Student: The target is a DUF35 domain-containing protein from Actinomycetes.

Target sequence: MARPTEETAPEPPRIWEKTGGGAVLIGWACGQCGQRGLPRQYFGCERCGAPREDISESALAARGVLRSSASIERHAVWPVPFLMGEVELDDGPIVHSFLSAETAWEPGMRVAGDADDLSREPYLIFVLEEKPHGTHH

Starting binder: DERRERLRRFAAILAEAAEAGGDLEYIEIAFSGALSYMRIQLEKGRSREQIIRQAAENFNVSEEIARRLYDEIL

Predicted complex (target, then binder):
């Protein structure tokens, strides 16, 4: 029995979700060459040209390495300074997303997406990756 | 440095799209995907014009936005 779609709201596509293993981004994978990407799409594989039937939805862990960061100090539309970063996900894709203001960011730091549960706070924001007990692994 | 300036320009592109009605959460990920798409198409030897036009179609963005994103992959 196919799982029914309980969400019929047409406006916001599902971008990420929280799992037992942390936040994941909802993307795609190519069944022919293994290319992964974001966001979910079915127009075909950007690398090998495989058609839509070879493209499947794939959950990509929102974890990776910070490649660069910038503080945006002035903006006509958005308030206050905010931080953005270029994150190379462990699963391959690179994303440009918001960073928390918790630390002085430097290239090479590990980051993870935080599943924000503040009321209707829709943003996935990247924070310092919390290390499990036994951080030497 | 150059990476920091690219992030600033990306943020400007994102903000302009959000102001025009784009869903910010979605477009930050979609525009990231478009950059990856464009870099791969460039690697495959496609021309600037082909890349911009196809990215605009595939990611449902204006050719103006696609052009600005393209300028960030070089």
């Amino acid at each position: 029995m196919a799982r029914p779609t309980e969400e019929t709201a047409p406006e916001p596509p599902r971008i990420w979700e929280k799992t037992g293993g942390g936040a994941v981004l909802i993307g795609w994978a190519c069944g022919q060459c293994g290319q992964r990407g974001l966001p979910r799409q079915y127009f075909g594989c950007e690398r090998c040209g495989a058609p839509r039937e070879d493209i499947s939805e794939s959950a990509l862990a929102a974890r990776g390495v910070l490649r660069s960061s910038a503080s945006i100090e002035r903006h006509a539309v958005w308030p206050v300074p905010f931080l953005m970063g270029e994150v190379e996900l462990d699963d391959g894709p690179i994303v440009h997303s918001f960073l928390s203001a918790e630390t002085a960011w430097e290239p090479g730091m590990r980051v993870a997406g935080d599943a924000d549960d503040l009321s209707r706070e829709p943003y996935l924001i990247f924070v310092l990756e919390e290390k499990p007990h036994g951080t030497h692994h | 440095d150059e990476r920091r300036e690219r992030l600033r320009r990306f943020a400007a592109i994102l903000a302009e799209a959000a102001e025009a009605g784009g869903d910010l959460e979605y477009i930050e990920i979609a525009f990231s995907g478009a950059l990856s798409y464009m870099r791969i198409q460039l690697e495959k030897g496609r021309s600037r014009e082909q890349i911009i036009r196809q990215a605009a179609e595939n990611f449902n963005v204006s050719e103006e936005i696609a052009r600005r994103l393209y300028d960030e992959i070089l």

All structures and outcomes here are computed predictions, with no binding measured.

The binder's Leu7 lies against target Ser68 to Ala70, Met84, Gly85 and His96, its Glu25 hydrogen-bonds to target Trp16, and its Tyr37 meets target Phe43 and Glu46. Do L7E, E25R and Y37M cost us any binding?

Tutor: Yes, predicted binding falls sharply. Glu7 hydrogen-bonds to target His96 but sits near target Glu86, Arg25 approaches target Arg14, and Met37 loses target Phe43. Like-charge repulsion and lost packing probably share the blame.

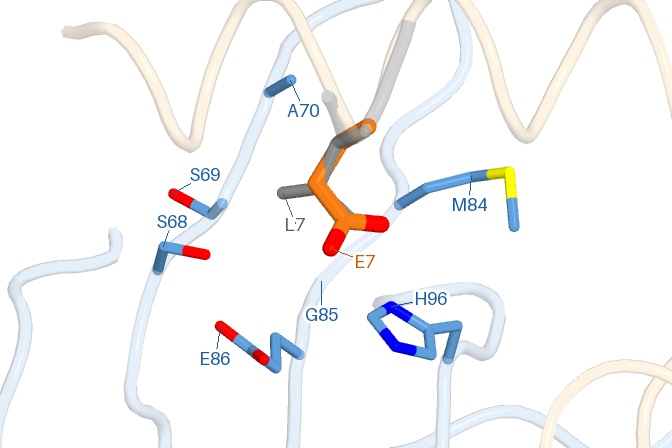
L7E near target Met84, Glu86 and His96, with the old side chain gray, the new one orange and target residues blue. Only one of the repeated predictions is pictured each time, with dashes for its possible hydrogen bonds; the text counts only contacts that most of the models share.

Student: Binder Arg8 touches target Ala70, Ala11 touches target Ile72, and Tyr37 meets target Phe43 and Glu46. Will the target be bound less tightly after R8M, A11Y and Y37K?

Tutor: No, about equally tightly in the model, so the starting design remains the parent. Met8 keeps its contact, Tyr11 adds target His75, Phe82 and Met84, and Lys37 loses target Phe43. Gains and losses may cancel.

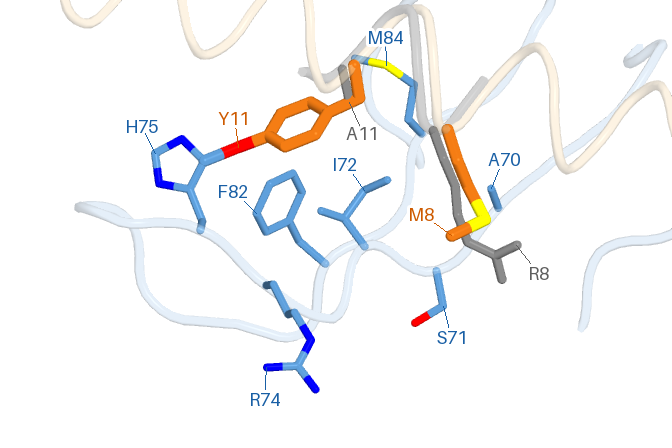
A11Y and R8M beside target Ala70, Ile72, His75, Phe82 and Met84.

Student: Ala18, in the binder's first helix, rests against target Trp78. Is A18L a gain or a loss for binding, in your view?

Tutor: A predicted gain, and this variant becomes the parent. Leu18 reaches target Val77 as well as Trp78, so the longer side chain probably covers more of this hydrophobic loop.

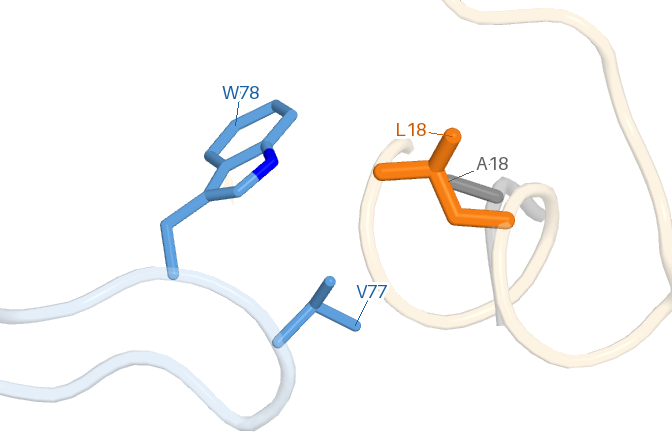
A18L beside target Val77 and Trp78.

Student: Binder Glu19 touches target Val77, Leu24 meets target Trp78 and Phe98, and Ile29 sits among target Ile15, Leu25, Leu38 and Pro39. Would binding be better or worse after E19Q, L24N and I29L?

Tutor: Neither, it is expected to be similar, and the parent stays. Gln19 keeps its contact, Asn24 trades target Phe98 for a hydrogen bond to Trp78, and Leu29 loses only target Leu25. Leucine seems to preserve most of the hydrophobic fit.

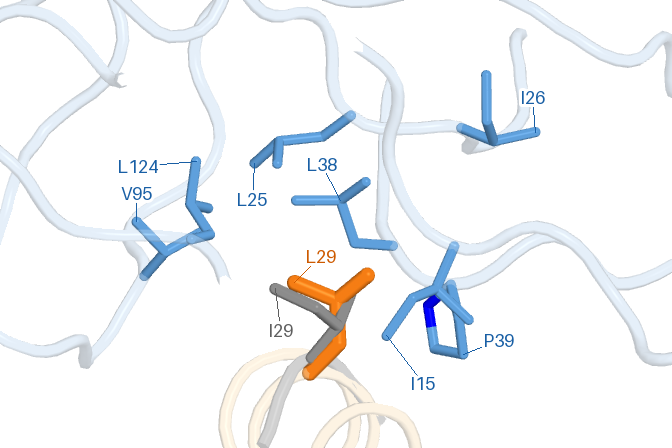
I29L among target Ile15, Leu25, Leu38 and Pro39.

Student: Binder Arg4 touches target Ala70, Glu25 meets target Trp16 and forms a salt bridge with target Arg14, and Tyr26 touches target Ile15. If the binder carried R4Y, E25D and Y26F, would binding get stronger?

Tutor: No, it is predicted to weaken instead. Tyr4 and Phe26 keep those neighbors, while Asp25 loses the salt bridge but hydrogen-bonds to target Trp16 and the Leu124 backbone. These contacts don't clearly explain the decline.

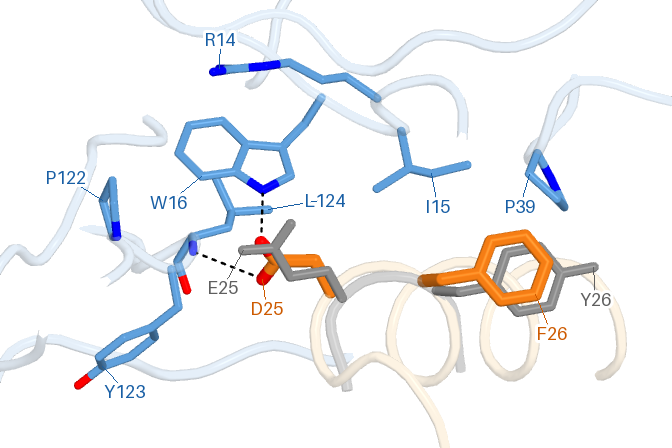
E25D and Y26F near target Arg14, Ile15, Trp16 and Leu124.

Student: Binder Glu25 pairs with target Arg14, Ile29 sits in the hydrophobic patch around target Leu38, and Ser32 touches target Val95 and hydrogen-bonds to His96. Assess whether E25L, I29N and S32K damage binding.

Tutor: They do; modelled binding suffers, and the binder shifts position. Leu25 loses the salt bridge, Asn29 retains only target Pro39, and Lys32 bonds to the target's Ile94 backbone instead. A polar residue in that patch and a long one against the strand may both fit poorly.

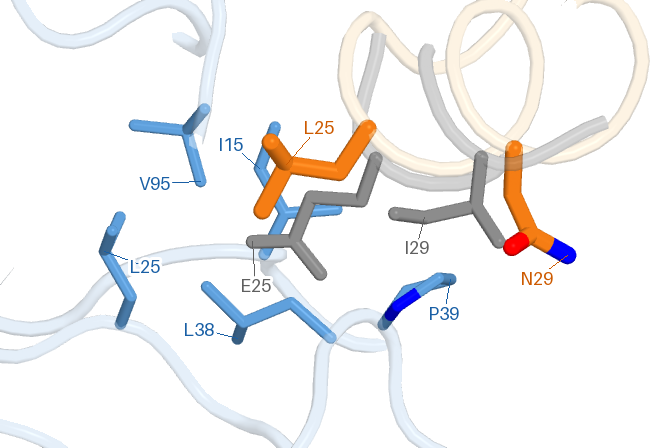
E25L and I29N near target Ile15, Leu38 and Pro39, with the old binder laid onto the new pose.

Student: Binder Arg8 touches target Ile72 and bonds to the Ser71 backbone, Ala15 meets target His75 and Val77, and Glu28 hydrogen-bonds to target Ser97 beside Phe98. Do R8L, A15G and E28M cost us any binding?

Tutor: No, predicted binding improves, and all three are carried forward. Leu8 keeps target Ile72, Gly15 only grazes the loop, and Met28 lies along target His96, Ser97 and Phe98. That strand may favor a nonpolar partner, though no substitution is isolated here.

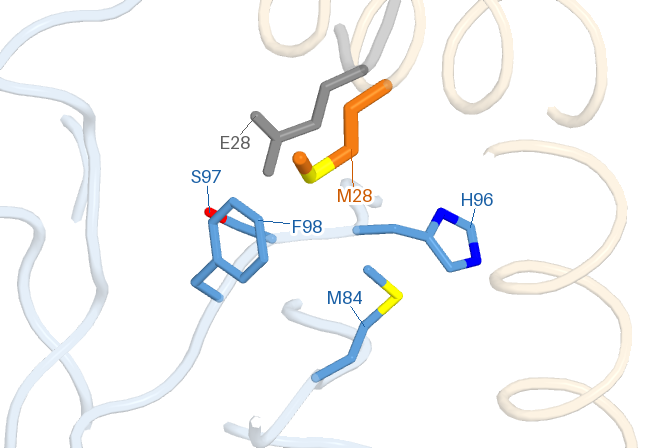
E28M beside target Met84, His96, Ser97 and Phe98.

Student: Binder Phe10 rests on target Met84 and His96, Leu35 grazes that histidine, and Ser36 hydrogen-bonds to target Glu46. Will the target be bound less tightly after F10Y, L35P and S36R?

Tutor: Yes, far less tightly in the prediction. Tyr10 keeps its neighbors, Arg36 forms a salt bridge with target Glu46, and Pro35 makes no lasting contact. Proline lacks a backbone NH and may disrupt the binder's second helix, though the contacts don't establish that.

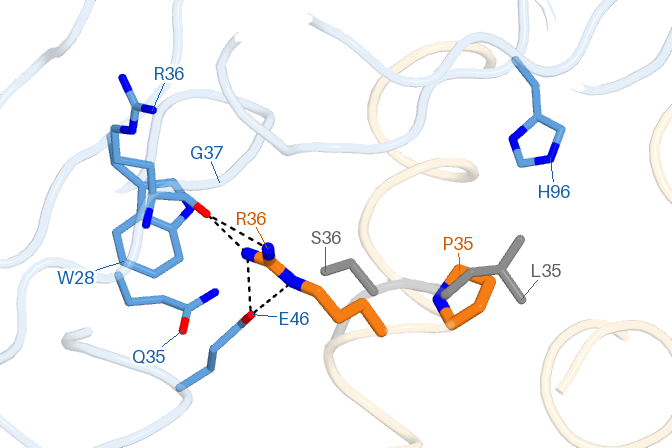
S36R and L35P near target Arg36, Glu46 and His96.

Student: Binder Tyr26 lies against target Ile15 and Pro39. Is Y26D a gain or a loss?

Tutor: Seemingly neither; the prediction is a wash, and the parent stays. Asp26 only brushes target Ile15, suggesting that the ring's packing contributes little.

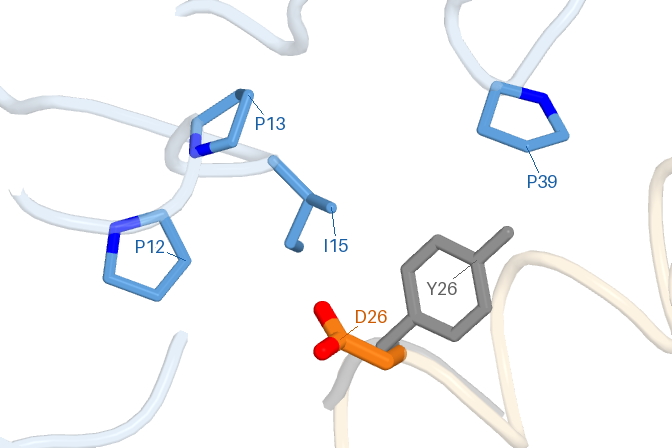
Y26D near target Ile15 and Pro39.

Student: Binder Arg4 grazes target Ser69 and Ala70, Glu25 hydrogen-bonds to target Trp16 and the Leu124 backbone, and Ile73 has no regular target partner. Would binding be better or worse after R4Q, E25Q and I73V?

Tutor: Neither, it is computed to be similar, so none is kept. Gln4 bonds to the target's Ser69 backbone, and Val73 stays unengaged. Gln25 loses target Trp16 but keeps the Leu124 bond and adds Phe98, so a negative charge seems dispensable here.

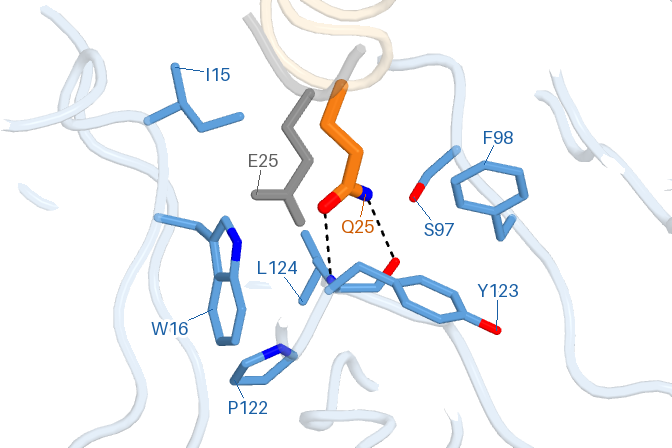
E25Q among target Trp16, Phe98, Tyr123 and Leu124.

Student: Binder Arg4 skims target Ser69 and Ala70, Glu19 touches target Val77, and Leu24 meets target Trp78 and Phe98. If the binder carried R4Q, E19K and L24I, would binding get stronger?

Tutor: Yes, it is predicted to strengthen, making this the parent. Gln4 again bonds to the target's Ser69 backbone, Lys19 hardly reaches the target, and Ile24 adds target Tyr123. Fuller packing against these aromatic rings may help, but the credit can't be divided.

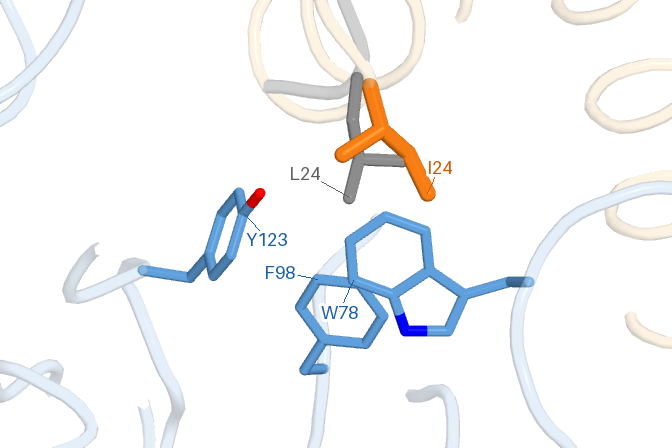
L24I among target Trp78, Phe98 and Tyr123.

Student: Phe59, in the binder's third helix, contacts target Pro39 and Phe43. Assess whether F59Y damages binding.

Tutor: It doesn't; modelled binding is stable. Tyr59 keeps both contacts and its hydroxyl apparently adds nothing, so the parent retains phenylalanine.

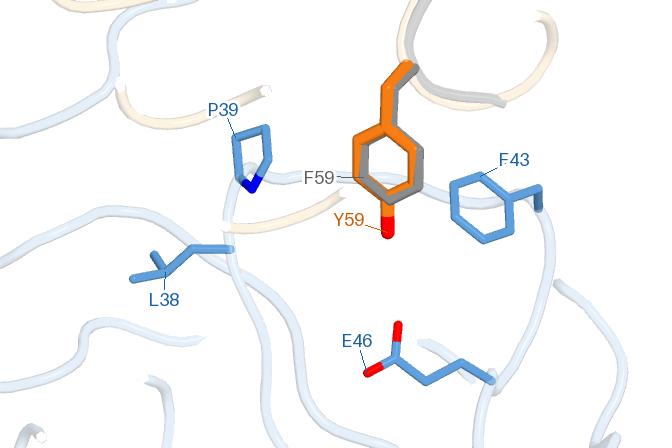
F59Y beside target Pro39 and Phe43.

Student: Binder Met28 lies against target Met84, Ser97 and Phe98, Tyr37 meets target Phe43 and Glu46, and Glu43 forms a salt bridge with target Arg47. Do M28Q, Y37H and E43Q cost us any binding?

Tutor: Yes, a great deal is lost in the prediction. Gln28 hydrogen-bonds to target Ser97 but leaves Met84 and Phe98, His37 keeps both neighbors, and Gln43 loses the salt bridge. The missing nonpolar packing and charge pair are both plausible causes.

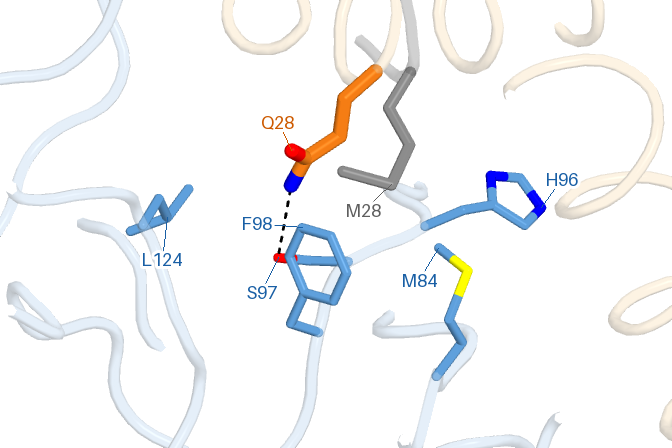
M28Q beside target Met84, Ser97 and Phe98.

Student: Binder Gly33 grazes target Leu38 and Glu46, Tyr37 rests on target Phe43 and Glu46, and Arg39 has no consistent target contact. Will the target be bound less tightly after G33Y, Y37E and R39F?

Tutor: Yes, much less tightly, as modelled. Tyr33 reaches target Trp28 and Gly37 to Pro39, while Phe39 finds no partner. Glu37 loses target Phe43, and binder Ser36 loses its bond to target Glu46. Added bulk and an acid near that glutamate may disturb the fit against the loop.

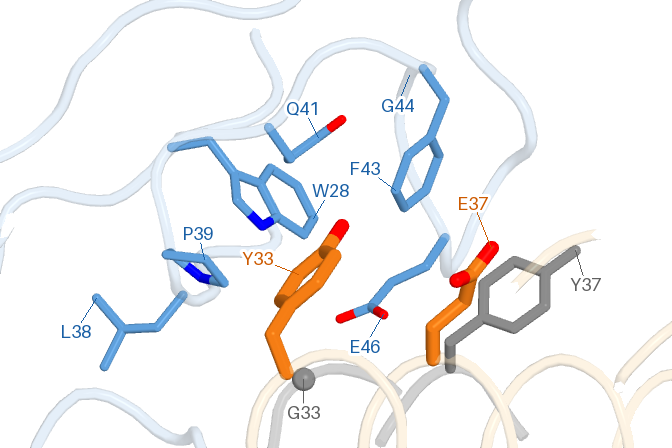
G33Y and Y37E near target Trp28, Leu38, Phe43 and Glu46.

Student: Binder Leu7 nestles against target Ser68 to Ala70, Met84 and Gly85, Phe10 meets target Met84 and His96, and Gly15 skims target His75 to Val77. Is the variant with L7N, F10Y and G15K a gain or a loss?

Tutor: A large predicted loss. Asn7 exchanges its packing for hydrogen bonds to target Ser68 and His96, Tyr10 keeps its contacts, and Lys15 reaches target His75 and Trp78. As with L7E, polar bonds seem a poor trade for leucine's packing, although F10Y also appears in both this and an earlier large loss.

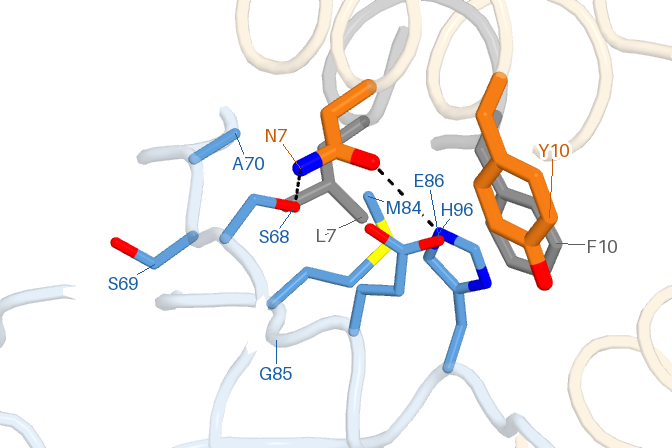
L7N and F10Y near target Ser68, Met84 and His96.

Student: Binder Ala11 touches target Ile72, and its backbone hydrogen-bonds to target His75. Would binding be better or worse after A11I?

Tutor: Worse, according to the model. Ile11 keeps both interactions and adds target Met84, while binder Arg3 slips off target Ser68. The contacts offer no clear explanation, and size alone is doubtful because a Tyr11 variant holds level.

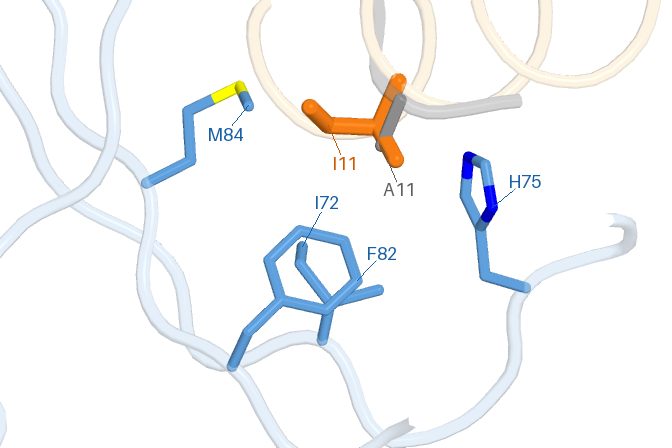
A11I beside target Ile72, His75 and Met84.

Student: Binder Ala11 meets target Ile72 and His75, Glu25 bonds to target Trp16 and Leu124, and Leu35 brushes target His96. If the binder carried A11L, E25Q and L35F, would binding get stronger?

Tutor: No, it is expected to weaken. Leu11 adds target Met84, Gln25 again loses target Trp16, and Phe35 makes no lasting contact. Binder Leu7 also loses target Ser68 and Gly85. Since E25Q is tolerated elsewhere, a branched residue at position 11 may be nudging the first helix, though L35F could contribute.

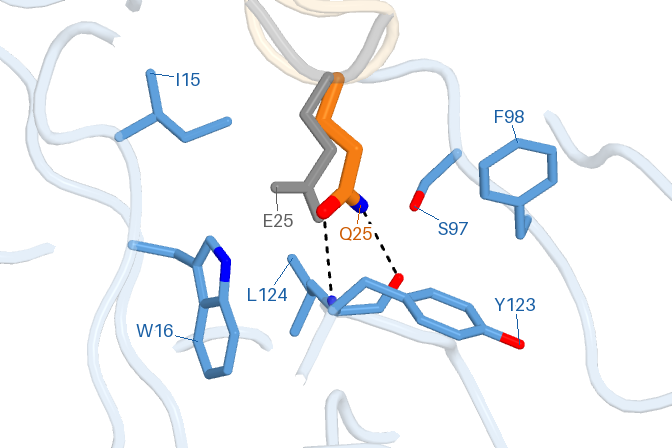
E25Q beside target Trp16, Phe98, Tyr123 and Leu124.

Student: Which design comes out best overall?

Tutor: The parent carrying R4Q, L8 from R8L, A15G, A18L, E19K, L24I and E28M. It is predicted to bind far better than the start, with a confidently modelled interface.

Final binder: DERQERLLRFAAILGEALKAGGDIEYIMIAFSGALSYMRIQLEKGRSREQIIRQAAENFNVSEEIARRLYDEIL

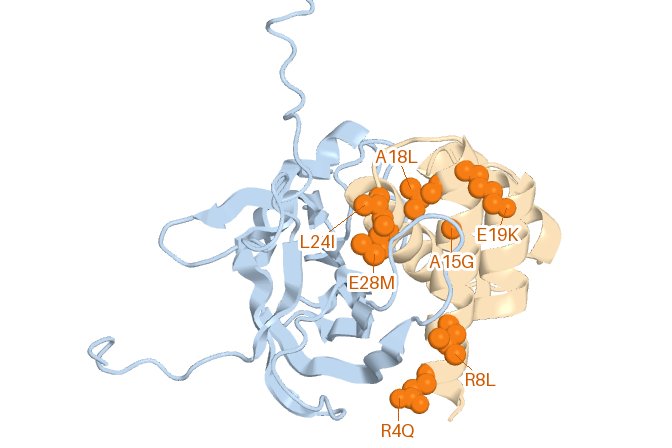
The final complex, with the target pale blue, the binder pale orange and side chains that differ from the start as orange spheres.

Student: What does this target want from a binder?

Tutor: The predictions favor nonpolar packing with polar bonds around it. On the binder's first helix, that means Leu7 and Phe10 against target Met84, alanine at position 11, and Leu18 on target Val77, the only gain traced to a single substitution. On the second, it means Ile24 among the target's aromatic rings, Met28 against target Met84 and Phe98, and isoleucine or leucine at position 29.

They also favor glutamate or glutamine at binder position 25 for the target's Leu124 backbone, small Ser32 and Ser36 bonding to target His96 and Glu46, and Glu43 opposite target Arg47. Binder Tyr37 and an aromatic residue at 59 cover target Phe43, although a Lys37 variant holds level. Binder position 26 can do without its ring.

They argue against polar residues at binder positions 7 and 29, isoleucine or leucine at 11, glutamine at 28, bulk at 32 or 33, proline within the second helix, and acids near target Glu46 or Glu86. Most of these cautions come from combined substitutions, so they remain inferences.